Biochemist: The target is the flagellar basal body P-ring formation protein FlgA, from unclassified Alphaproteobacteria.

Target sequence: MRSRSLSAAALTFVAVMSGARVASADVVHVLYPVPTVTIYAGDAILSDMLIDKRFRLSRRAVGSYLRGSHDIVGKVARRTLVAGRPIPRNALQTSEVIPEGSRVTLVFGASGFTIKGVGKAIEGGSVGDTISVQNIDSGQLVRGVVQKDGTVDVRGQ

Starting binder: EEVEFSATVEIFGIRFDVYAKKNLSKKEKKALKEAFREFYKILAGDKKTDLKTITVTFDKFLLKQ

Backbone model:
Amino acid sequence: MRSRSLSAAALTFVAVMSGARVASADVVHVLYPVPTVTIYAGDAILSDMLIDKRFRLSRRAVGSYLRGSHDIVGKVARRTLVAGRPIPRNALQTSEVIPEGSRVTLVFGASGFTIKGVGKAIEGGSVGDTISVQNIDSGQLVRGVVQKDGTVDVRGQ
Amino acid sequence: EEVEFSATVEIFGIRFDVYAKKNLSKKEKKALKEAFREFYKILAGDKKTDLKTITVTFDKFLLKQ
Repeated sequence: MRSRSLSAAALTFVAVMSGARVASADVVHVLYPVPTVTIYAGDAILSDMLIDKRFRLSRRAVGSYLRGSHDIVGKVARRTLVAGRPIPRNALQTSEVIPEGSRVTLVFGASGFTIKGVGKAIEGGSVGDTISVQNIDSGQLVRGVVQKDGTVDVRGQ
Repeated sequence: EEVEFSATVEIFGIRFDVYAKKNLSKKEKKALKEAFREFYKILAGDKKTDLKTITVTFDKFLLKQ
């Protein structure tokens, strides 16, 4: 009687203690880029708006947030991004500067000069994307890098 | 800043707008000619066998500026 009662109470107590310890063992430490200021929906994300901050998260939650600043900078906030908090993976959208099929200026420049041609964007793109553009005079497909001003720089070929 | 000039150049049906400061140095003029040849080759593709004619045409354009 006494040994069965002690065994049942001990098993229950051990199970409760084991459950609590399992919950705490699921935590990892991760560095995430976070905004230094609140970033509102529609605003572009700049590199000077981000700082790395250490977090304690469950292993399950680690993939919910963006870890690389290269995946963040140049994107547009889809919703408000609170200062000091990790950026959710689905909280960003691309800023398409050049719509597919639009007329674009192809540029090649250096110190003291710029040379421009005209093309049709075969694909749309955001700043920093390499897209295909068809020169309107030759029909030649060329690849270039989308610039903030909506031009396509072909020196990067 | 320096006075900028701009002009349209057309060579074998391919049009370019050139923007440059008015008083290009000898080094800058050389760089502009090399850049124009490279850009023309990119836009024209298979027409690169005519690079000498393209360079002479562009040199004549620069003399008019």

Structural biologist: Every structure here, and every gain, loss or tie in binding, is computed rather than measured.

Biochemist: The binder's K21 shares a backbone hydrogen bond with the target's G112, and G45 grazes the target's Q140. Would K21Y with G45S be worth keeping?

Structural biologist: No, predicted binding declines sharply, and no reliable complex emerges. Serine may strain a loop that needs glycine's flexibility, but either replacement could be responsible.

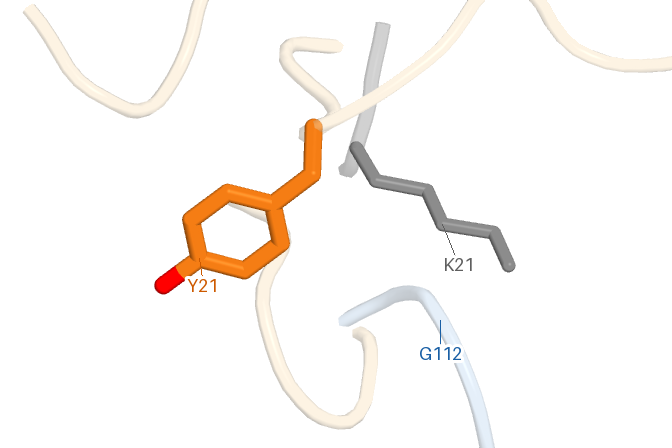
K21Y beside the target's G112, overlaid on the earlier pose, with the old side chain gray, the new orange and target residues blue. These views use one predicted model apiece and draw its polar contacts as dashes; some don't hold up in repeat predictions, and the text doesn't count them.

Biochemist: The binder's I14 rests against the target's D137 and S138, and E38 against its F108. Does I14E with E38D help or harm?

Structural biologist: It harms predicted binding badly, leaving the pose uncertain. Glutamate might repel D137, while the shorter aspartate might fall short of F108.

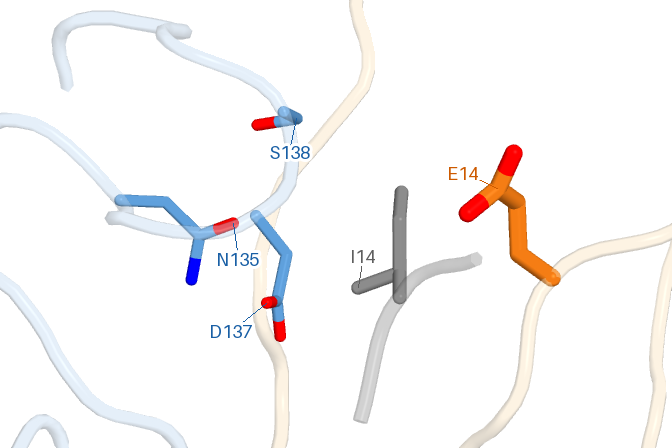
I14E overlaid on the earlier pose, with the target's N135, D137 and S138.

Biochemist: The binder's E28 brushes the target's S111 and F113, and A31 sits against F113. How would binding shift with E28H and A31L?

Structural biologist: It is predicted to weaken greatly. H28 finds no lasting partner, L31 only skims F113, and the binder shifts, losing I14's contacts and R15's hydrogen bond to the target's D137. Leucine may be too bulky here.

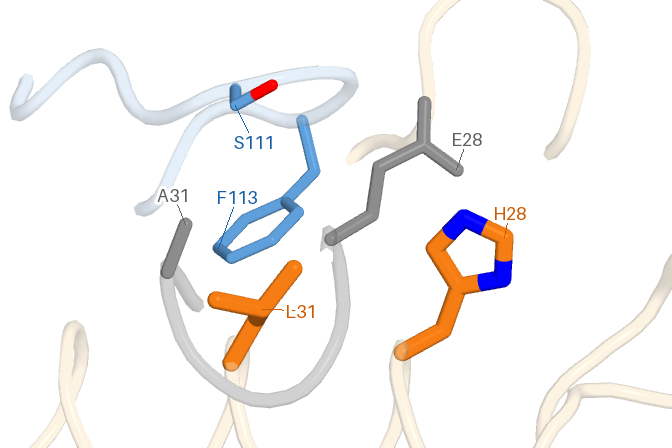
A31L and E28H with the target's S111 and F113.

Biochemist: The binder's D17 pairs backbones with the target's K116, and L32 covers its F113 and I115. Is D17G with L32Q a downgrade?

Structural biologist: Yes, a large predicted downgrade, without a credible pose. Glycine could loosen the paired strand, and glutamine puts a polar group into a greasy patch.

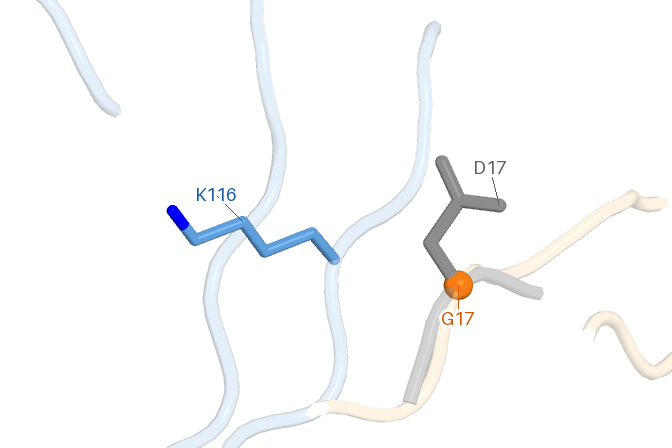
D17G with the target's K116.

Biochemist: The binder's F16 leans on the target's I115, and A31 on its F113. True or false: F16L with A31S changes binding very little.

Structural biologist: False; predicted binding improves, and this variant becomes the working design. Both new residues keep the same partners, so contacts don't explain the gain. Leucine may simply fit better beside I115.

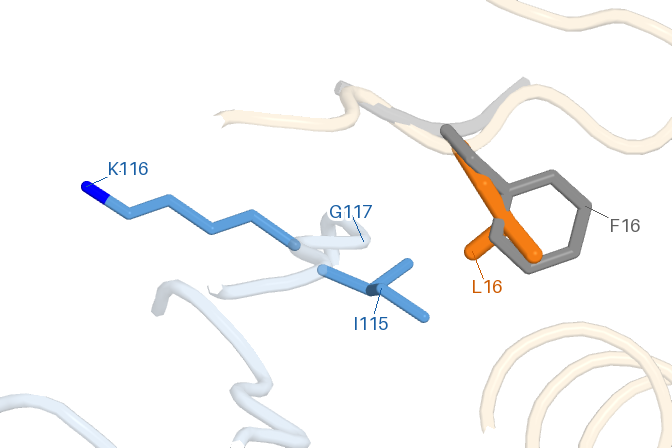
F16L with the target's I115, K116 and G117.

Biochemist: The binder's I14 now touches the target's S138, while D46 has no regular partner. Do I14S and D46Q push affinity up or down?

Structural biologist: Far down, in the prediction. S14 hydrogen-bonds to the target's N135 and D137, but the binder's R15 loses its hold on D137, salt bridge included. That seems a poor trade.

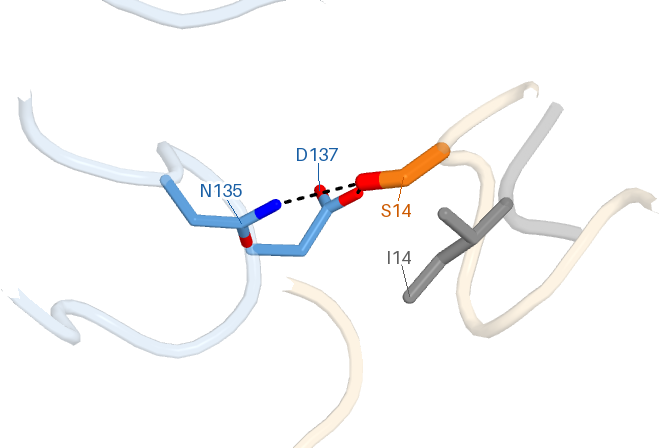
I14S with the target's N135 and D137, the old binder overlaid on the new pose.

Biochemist: The binder's L43 nestles against the target's N135 and V142, and its backbone bonds to S138. Is L43Q worth adopting together with I14Y, at the other S138 contact?

Structural biologist: No, predicted binding drops steeply, with no dependable pose. Glutamine probably suits V142 less than leucine does, and tyrosine may crowd the target's loop.

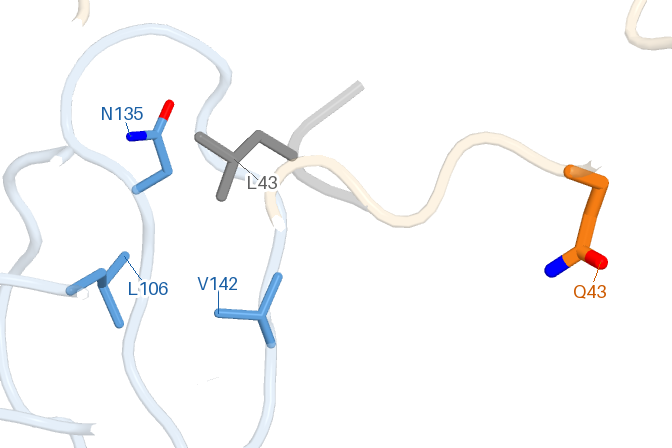
L43Q overlaid on the earlier pose, with the target's L106, N135 and V142.

Biochemist: The binder's Y19 pairs backbones with the target's T114 and lies along K116; A35 meets its F108 and F113. Plainly, does Y19R with A35P help or harm?

Structural biologist: It does severe predicted harm, and the binder finds no convincing placement. Proline likely disrupts the helix, and arginine may repel K116.

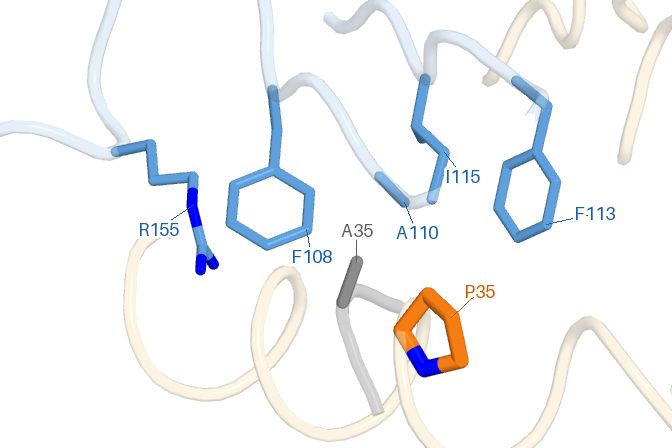
A35P with the target's F108, A110, F113, I115 and R155.

Biochemist: The binder's E38 touches the target's F108 and now forms a salt bridge with its R155; I42 contacts its V142 and V154. What would E38K with I42L do?

Structural biologist: Binding is predicted to strengthen, making this the working design. K38 stays against F108 without the salt bridge, L42 meets the target's V154 and Q157, and the binder's E28 hydrogen-bonds to the target's S111. Better packing may outweigh the lost charge pair, though neither replacement is isolated.

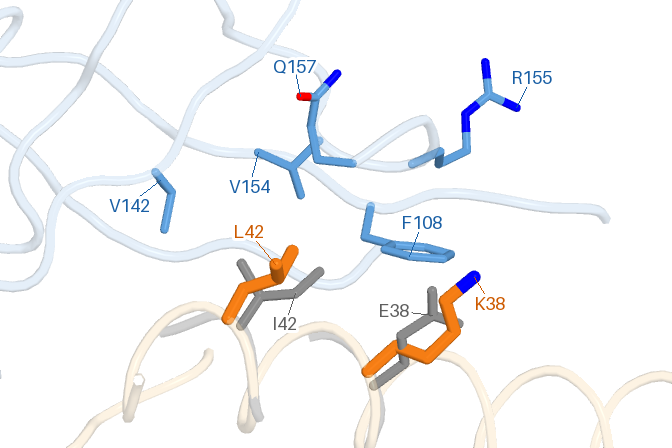
I42L and E38K with the target's F108, V142, V154, R155 and Q157.

Biochemist: The binder's A20 is tucked against the target's F113, and L43 still meets N135 and V142. Should A20M with L43E count as a downgrade?

Structural biologist: Yes, a major one in the prediction, with no trustworthy complex. Burying a charge beside V142 is probably costly, and methionine may overfill alanine's space.

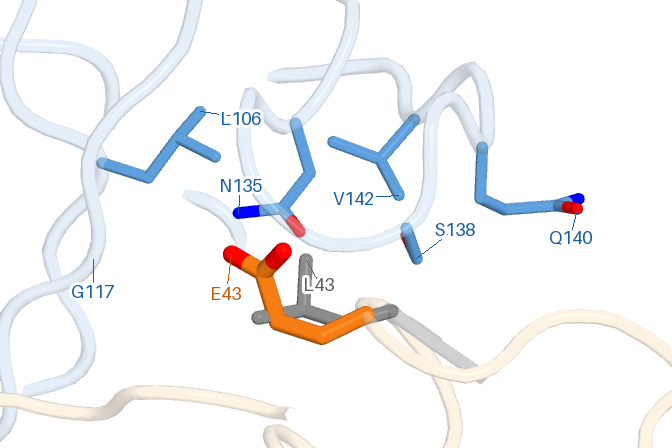
L43E overlaid on the earlier pose, with the target's L106, G117, N135, S138, Q140 and V142.

Biochemist: The binder's I14 touches the target's S138, and E28 bonds to its S111. True or false: I14N with E28Y makes little difference.

Structural biologist: False; predicted binding deteriorates greatly. N14 disengages, Y28 only brushes the target's S111 and F113, and the binder slides, separating its R15 from the target's D137. As with serine, replacing I14 may unsettle its neighbor.

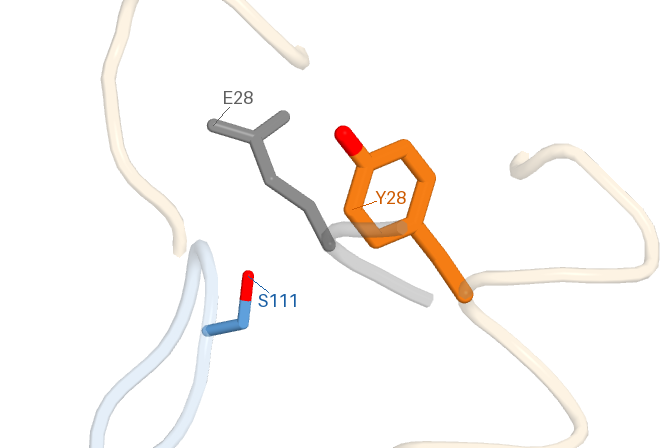
E28Y with the target's S111, the old binder overlaid on the new pose.

Biochemist: The binder's A44 grazes the target's Q140, and L43 holds its N135, S138 and V142. Which way do L43P and A44L move affinity?

Structural biologist: Steeply down, by prediction. P43 merely skims Q140, L44 makes no consistent contact, and the binder's L42 leaves the target's V154. Proline probably distorts the helix end while removing leucine's nonpolar reach.

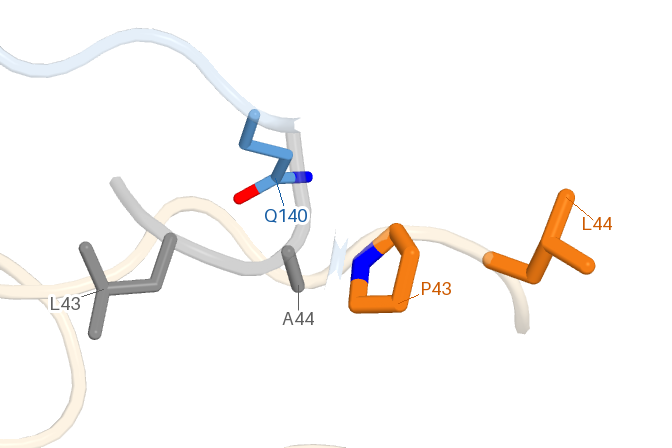
L43P and A44L with the target's Q140, the old binder overlaid on the new pose.

Biochemist: The binder's A35 sits against the target's F108 and F113, while K64 has no settled partner. Would A35S with K64D be worth keeping?

Structural biologist: Not especially; predicted binding hardly changes, so the working design stands. S35 keeps both rings, probably because it is small, although the binder's A20 loses F113. D64 remains unengaged.

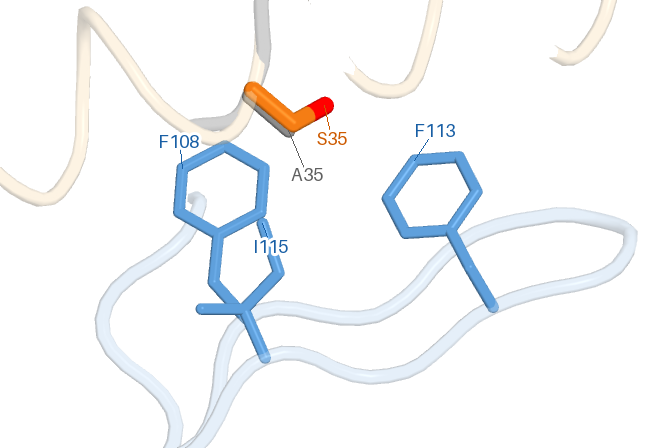
A35S with the target's F108, F113 and I115.

Biochemist: The binder's V3 makes no lasting target contact, and K21 lies against the target's G112, backbones paired. Does V3E with K21F help or harm?

Structural biologist: It helps in the prediction and becomes the working design. E3 stays unengaged and F21 keeps lysine's contacts, so the cause is unclear, though a flat ring may cover glycine well. The earlier K21Y variant perhaps suffered from G45S or tyrosine's hydroxyl.

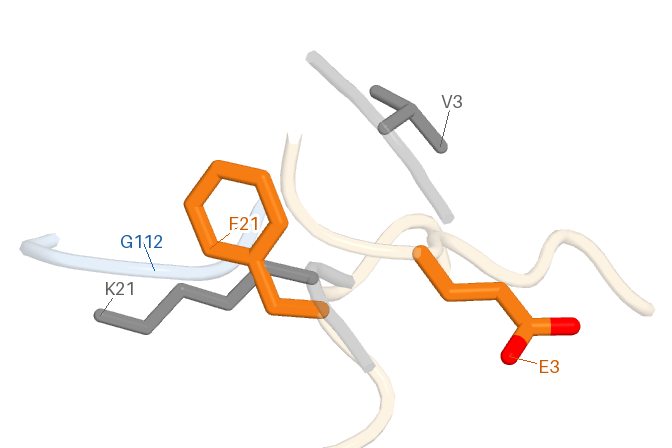
K21F and V3E with the target's G112.

Biochemist: The binder's E28 bonds to the target's S111, and S31 touches its F113. How would binding respond to E28Q with S31E?

Structural biologist: It is not expected to shift much, and neither replacement is kept. Q28 bonds to S111's backbone, and E31 still meets F113. Flexible polar chains seem tolerated here, so bulk alone probably doesn't explain the A31L variant.

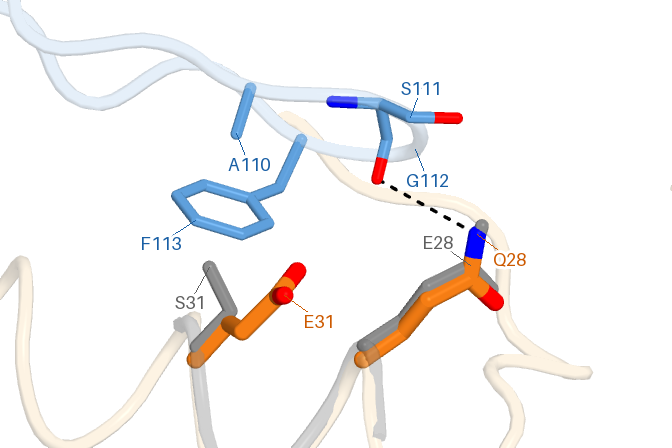
E28Q and S31E with the target's A110, S111, G112 and F113.

Biochemist: The binder's L16 rests on the target's I115, and A35 on its F108 and F113. Is L16V with A35N a downgrade?

Structural biologist: Yes, a predicted downgrade. V16 only grazes I115 and K116, N35 keeps both rings, and the binder's L43 loses the target's V142. Valine may be too short, or asparagine too large and polar.

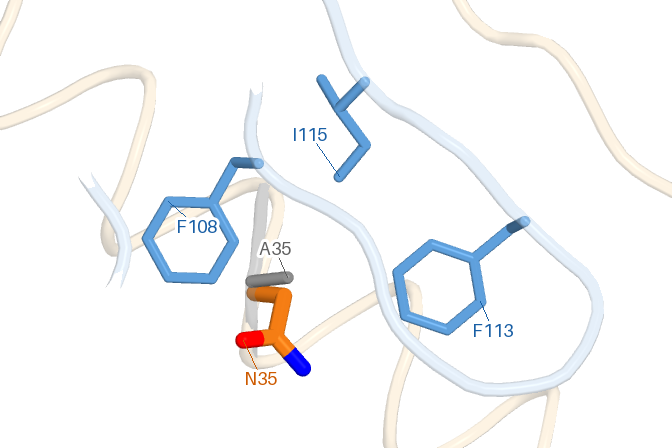
A35N with the target's F108, F113 and I115.

Biochemist: Which design comes out best overall?

Structural biologist: The one carrying V3E, F16L, K21F, A31S, E38K and I42L. It has a confidently modelled interface and is predicted to bind far better than the start.

Final binder: EEEEFSATVEIFGIRLDVYAFKNLSKKEKKSLKEAFRKFYKLLAGDKKTDLKTITVTFDKFLLKQ

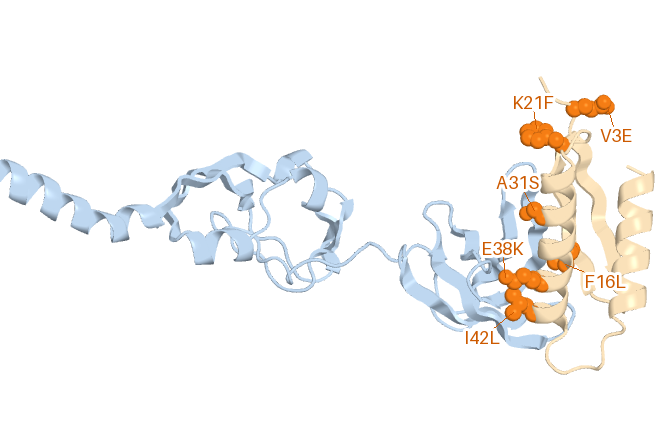
The whole final complex, target pale blue and binder pale orange, with side chains that differ from the start as orange spheres.

Biochemist: So what does this target want from a binder?

Structural biologist: The predictions favor a strand whose D17, Y19 and F21 pair backbones with the target's K116, T114 and G112. Along it, they favor L16 against the target's I115, and I14 beside an R15 that grips the target's D137.

They also favor a helix covering the target's nonpolar face, with the binder's L32, F36 and F39 around I115, a small residue at 35 against F108 and F113, and leucines at 42 and 43 reaching V154 and V142 respectively. Binder position 28 suits glutamate or glutamine bonding to the target's S111, and 38 accepts lysine against F108.

They disfavor helix prolines, glycine in the paired strand, polar residues at binder positions 32 and 43, and every replacement tried for I14. Since all replacements come in pairs, these individual preferences remain inferences.